Mutational analysis of a minibinder against a Streptomyces winged helix DNA-binding protein

The surface covered by the binder on this Streptomyces winged helix DNA-binding protein was largely helical, with patches of leucine, valine and alanine set among charged and polar side chains. The binder was a 66-residue miniprotein with two helices. All structures were computed, and every effect on binding described here came from a calculated interface score rather than a measurement.

Target sequence: MPGGPTSPQLAVLALLAVEQPLDQQTIGERGGFDKSTCGYLIDRMDRAGLIHAAVDPANRRRKLVHLTPEGRSTLDETLPVTRQVEDTMTASLTQSERTELNRLLAKMLTLQGAGSAP

Starting binder sequence: MSRRERRELKEALQGAVNRFMLSLVLEEAVRLMEEKGMSPEEAIREAKRRFRERYKYWKKIVEKID

Here is the predicted structure of the unmutated complex.
Amino acid sequence: MPGGPTSPQLAVLALLAVEQPLDQQTIGERGGFDKSTCGYLIDRMDRAGLIHAAVDPANRRRKLVHLTPEGRSTLDETLPVTRQVEDTMTASLTQSERTELNRLLAKMLTLQGAGSAP
Amino acid sequence: MSRRERRELKEALQGAVNRFMLSLVLEEAVRLMEEKGMSPEEAIREAKRRFRERYKYWKKIVEKID
């Protein structure tokens, strides 16, 4: 993919970097992907060599997904680019202001952190 | 990578996640207003509900990156 993995692909890589192996169902649940979207995503990433999906020998109805060295390298290459973009977007802010902005945005995104409150 | 660099990376990634999720919520809310006739308040509330689980997982993913 030009410019690195898509946002869904980045999410899968990050999930596996934190915990592997994961089965495909768990990846979908944690990443917020419906079943068909997750299956397509895993197949595409497997063909690209970013992950390896294989039948679980203990349960042949499940695929276990591992992060490949190429997938880890792709994740490691993408995170600094994301950081550079974020640093540029927030260059006029102090570190304390960046932390507060993140807190305020998270508050706006929650159902009970209502910017809709009168 | 040092502990400081890792912490700063995680904060930047949380910023990216938050701004991306906000744009998705707003885009979905506009779609709900146009397609289902919802008020802006109803549309935002419903859009937040639709993305709630995904947002929770993205926040946790970033927090757990080594």

Initially, binder helix 1 lay across the target from L79 to L109, while helix 2 reached target A11, L15, V18 and R30 and the region around L111. Each trial was compared with the parent sequence, the best design at that point.

1. The first trial combined L9->Y, E11->Q, A16->M and R19->L. Binder L9 had contacted target L79, E11 had hydrogen-bonded to target Q95, T99 and N102, and A16 and R19 had met target E86, the latter through a salt bridge. Computed binding fell sharply. The variant could not be placed reliably, and the removal of R19's charge was only one possible cause.

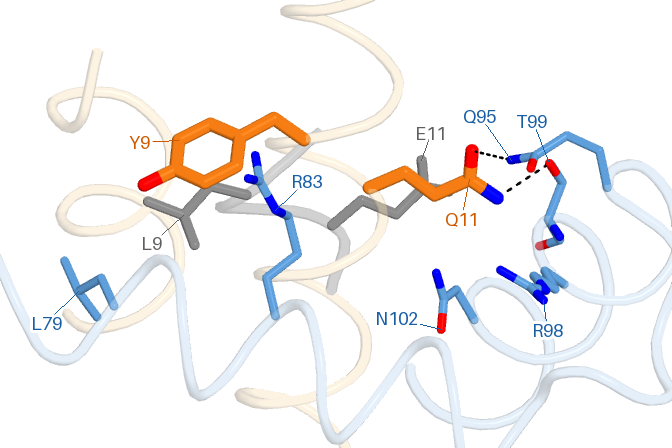
E11->Q and L9->Y near target L79, Q95 and T99, with old side chains in gray, new ones in orange and target residues in blue. Dashes in these pictures mark polar contacts in a single prediction; some don't hold up in repeat predictions, and the text doesn't count them.

2. A12->L and R52->H altered an alanine lying against target R83 and E86 and an arginine grazing target L111. The variant underperformed in silico. Its position was uncertain, although leucine may have crowded the space that alanine occupied.

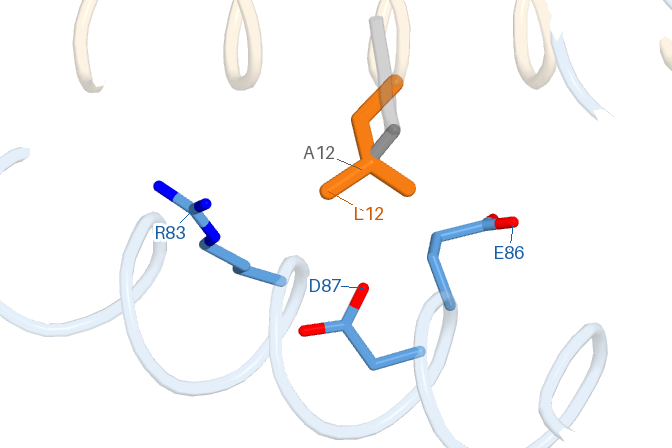
A12->L beside target R83, E86 and D87.

3. A16->G and I65->Q replaced residues that rested on target E86 and brushed target V18, respectively. The pair was predicted to destabilize the complex greatly. No dependable pose emerged; glycine's flexibility may have weakened helix 1, but its effect was not isolated.

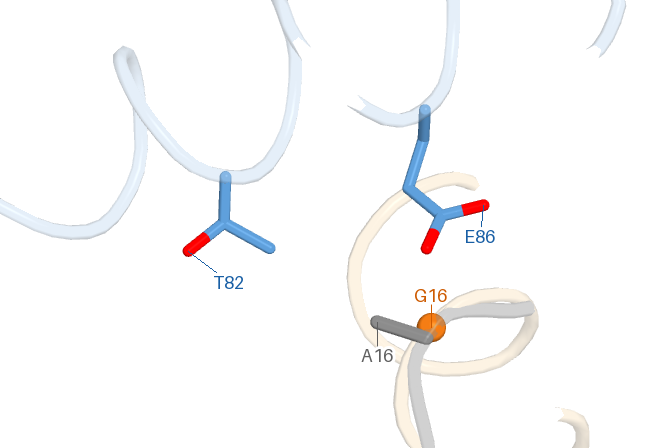
A16->G near target T82 and E86, with the variant superimposed on the parent's pose.

4. This trial introduced E11->R, R19->K, Y57->H and K59->S. Binder E11 had bonded to target Q95, T99 and N102, R19 had paired with target E86, Y57 had touched target R30, and K59 had no regular partner. The result was far inferior by the score. With no trustworthy pose, the charge reversal at position 11 remained one suspect among several.

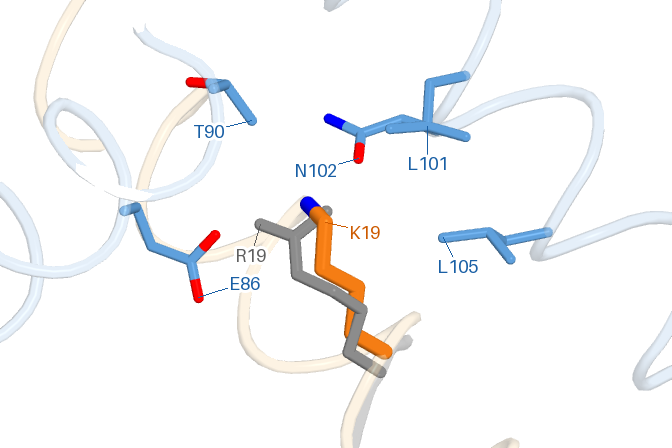
R19->K near target E86, T90 and L105, with the variant overlaid on the parent's pose.

5. R52->Q and I61->V changed helix 2, where R52 had skimmed target L111 and I61 had lain against target L15. Computed binding went up, and both mutations entered the parent sequence. Q52 hydrogen-bonded to the backbone of target L111, and V61 settled against target A14 and V18. Binder N18 also gained a hydrogen bond to target N102, and I65 reached target A14 and L75. The smaller valine may have let the helix seat more closely, though either mutation could have been responsible.

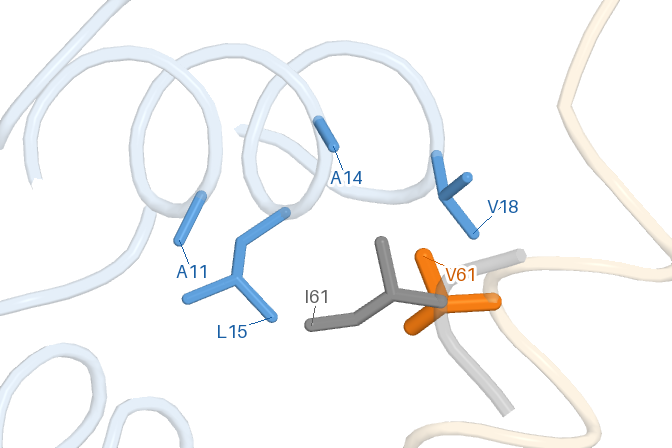
I61->V among target A11, A14, L15 and V18.

6. A12->N alone replaced the alanine facing target R83 and E86. The variant underperformed severely in silico and had no well-defined placement. Together with the leucine in trial 2, this suggested that the site had little room for a larger side chain, whether polar or nonpolar.

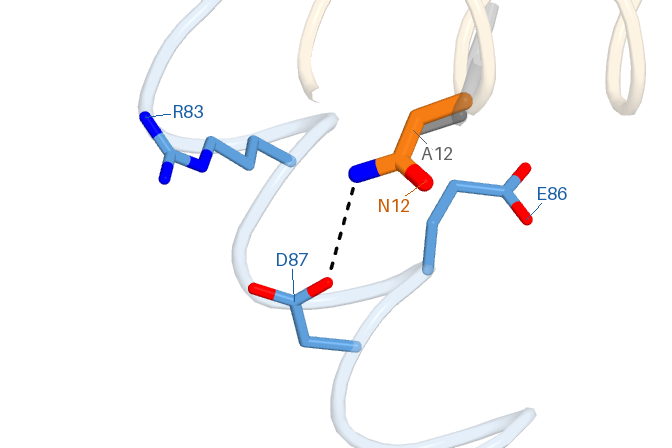
A12->N beside target R83, E86 and D87.

7. E5->L exchanged a glutamate that only lightly touched target R83. A large drop in computed binding followed, and the new contacts could not be established. Because charges attract without close packing, the glutamate may have mattered more than its slight contact implied.

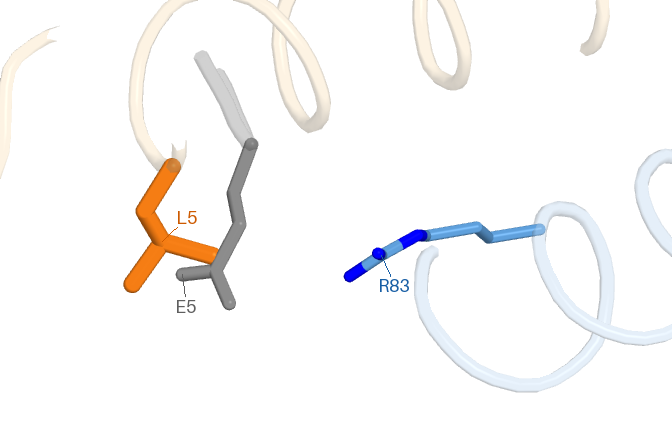
E5->L near target R83.

8. Q14->M replaced a glutamine in marginal contact with target N102. The mutation was predicted to stabilize the complex and was retained. Methionine touched that residue just as lightly, while the distant binder Y57 gained a hydrogen bond to target E19. The local contacts did not explain the improvement.

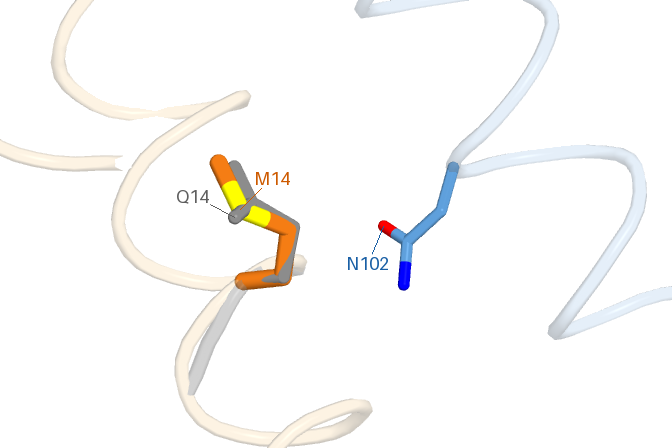
Q14->M next to target N102.

9. E11->H removed the glutamate whose side chain hydrogen-bonded to target Q95 and T99. By the score, it was inferior to the parent sequence. Histidine leaned on target R98 and bonded to target N102, but the glutamate's side-chain bonds disappeared, as did one from binder N18 to target N102 and that from Y57 to target E19. The ring apparently could not substitute for the carboxylate.

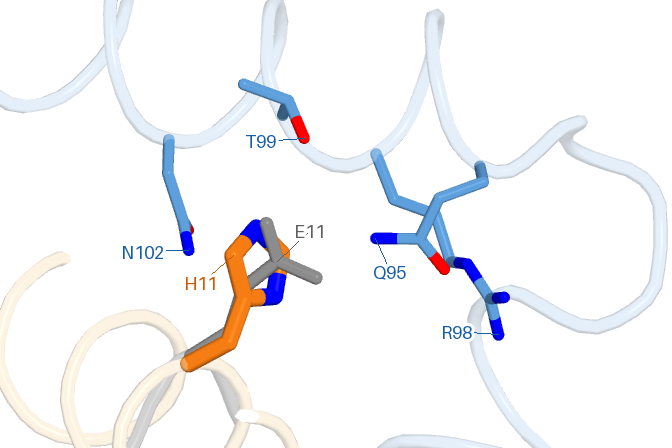
E11->H among target Q95, R98, T99 and N102.

10. L13->M and M21->L exchanged hydrophobic residues, the first contacting target L79 and T82 and the second target L109. Computed binding declined steeply. Both positions kept their partners and M13 added target R83, but binder Y57 lost its bond to target E19 and I65 left target A14. Altered shapes on helix 1 may therefore have disturbed the seating of helix 2.

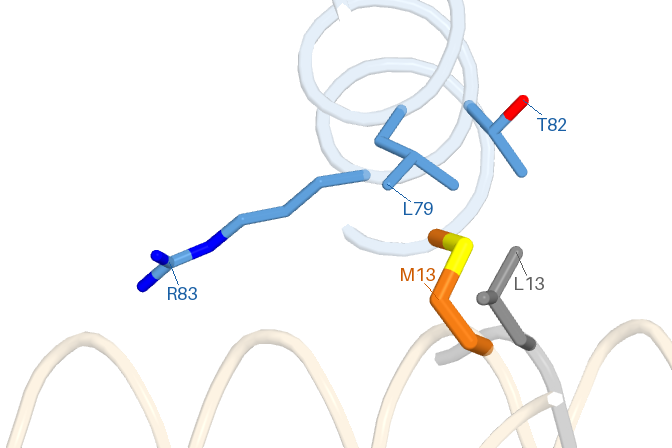
L13->M against target L79, T82 and R83.

11. A16->Q lengthened a residue that by now scarcely reached target E86. This variant outperformed the parent sequence in silico and replaced it. Glutamine lay along target E86 and hydrogen-bonded to the backbone of target T82, although binder L13 lost its packing there. The longer, polar side chain probably bridged a gap that alanine could not.

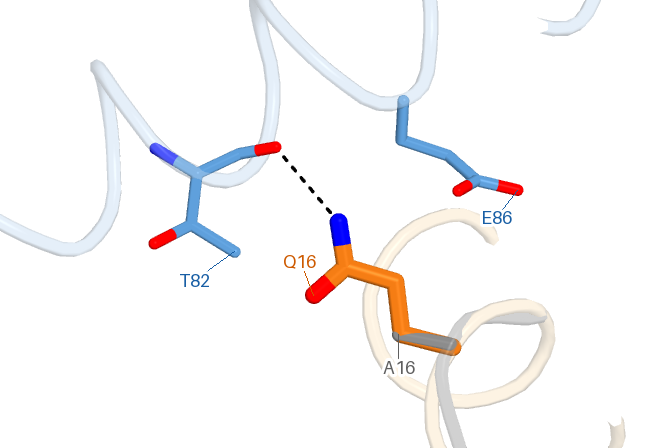
A16->Q beside target T82 and E86.

12. E5->I, E11->I, L22->P and R54->F were made together. Binder E5 had grazed target R83, E11 had bonded to target Q95, T99 and N102, L22 had touched target L109, and R54 had engaged target R30 and the E29 backbone. The set was predicted to destabilize the complex markedly. No reliable arrangement was found; a helix-breaking proline and the loss of acidic groups were both plausible causes.

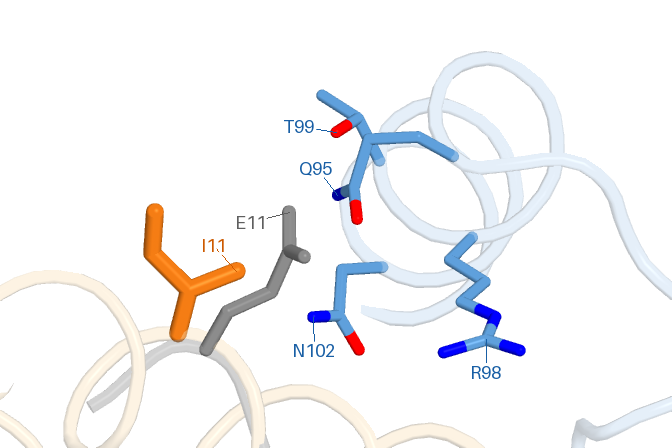
E11->I near target Q95, T99 and N102, with the variant superimposed on the parent's pose.

13. Q16->S, L22->M, R54->L and K64->N altered residues contacting, in order, target T82 and E86, target L109, target E29 and R30, and target V18. The variant was much inferior by the score. The binder shifted, with L54 meeting target A11 and A14 and M22 adding target M108. S16 hardly reached its partners, N64 had none, and binder E8 lost its salt bridge to target R83. The new hydrophobic contacts apparently did not compensate.

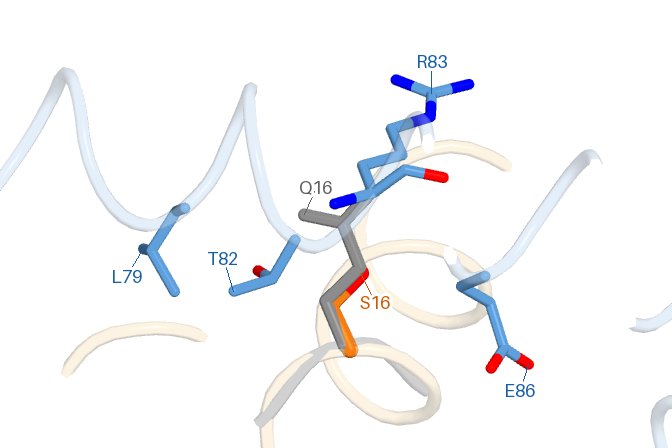
Q16->S near target T82 and E86, with the parent binder overlaid on the new pose.

14. I65->L changed a residue near the binder's C terminus that rested on target A14 and L79. Computed binding was essentially unchanged, and the parent sequence stood. Leucine contacted target A14 and V18, seemingly an even exchange of hydrophobic partners.

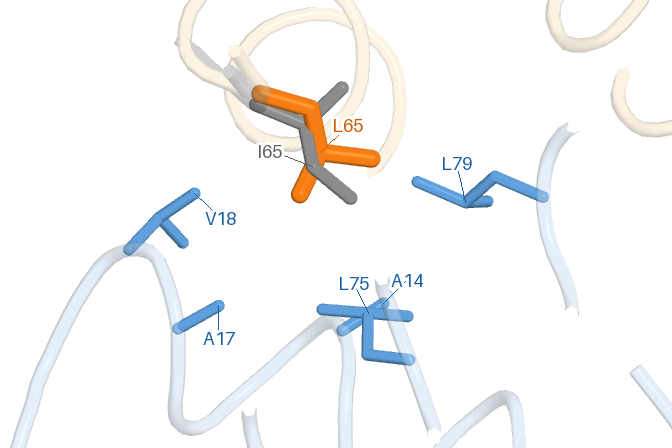
I65->L among target A14, V18 and L79.

15. F20->E, K36->E and K56->E were combined with I65->L. Of the original residues, only I65 had persistent contacts, with target A14 and L79. The combination was superior by the score and became the parent sequence. E20 touched target M1 and L65 met target A14 and V18; binder L13 regained target T82, while R54 lost its bond to target E29. Since I65->L alone had been neutral, the glutamates probably contributed, perhaps through overall charge, as E36 and E56 made no lasting contact.

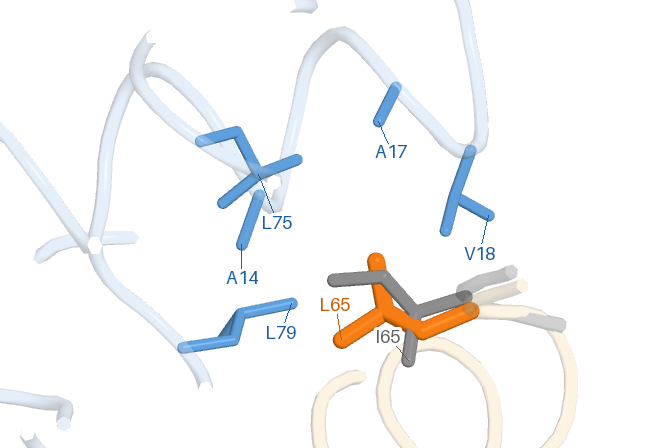
I65->L with target A14, A17, V18, L75 and L79.

16. This trial comprised V17->L, N18->G, L22->M and V61->A. Binder V17 had touched target M1, N18 had bonded to target N102 while contacting L105 and L109, L22 had met target L109, and V61 had covered target A14 and V18. Computed binding went down substantially. Although M22 added target M108, L17 lost contact, G18 only brushed target L109, and A61 kept only target A14. Losing the asparagine's hydrogen bonds was a likely, but not isolated, contributor.

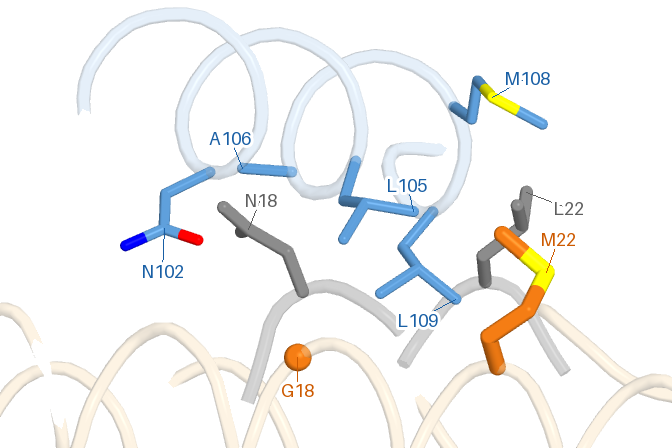
N18->G and L22->M near target N102, L105, M108 and L109.

The best design came from trial 15 and far outperformed the starting binder in silico, with a confidently predicted interface. It carried Q14->M, A16->Q, F20->E, K36->E, R52->Q, K56->E, I61->V and I65->L.

Final binder sequence: MSRRERRELKEALMGQVNREMLSLVLEEAVRLMEEEGMSPEEAIREAKRRFQERYEYWKKVVEKLD

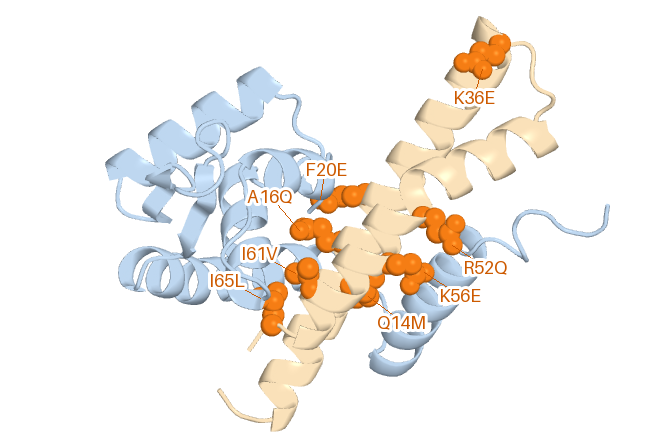
The final complex, with the target in pale blue, the binder in pale orange and side chains differing from the start as orange spheres.

On binder helix 1, the predictions favored complementary polar groups: acidic E5 and E8 near target R83, E11 at target Q95 and T99, Q16 and R19 at target E86, and N18 at target N102. Between these lay a small A12, with hydrophobic L9 and L13 on target L79 and M21 and L22 on target L109. Toward the C terminus, the favored design placed aromatic Y57 and W58 around target L15 and R30, and aliphatic V61 and L65 on target A14 and V18, where isoleucine at position 65 had served about equally well.

The predictions argued against enlarging binder A12 or giving up the carboxylates of E5 and E11. Less directly, because these mutations came in combinations, they also disfavored glycine or proline substitutions within helix 1, replacement of R19, and exchange of the leucine and methionine at positions 13 and 21.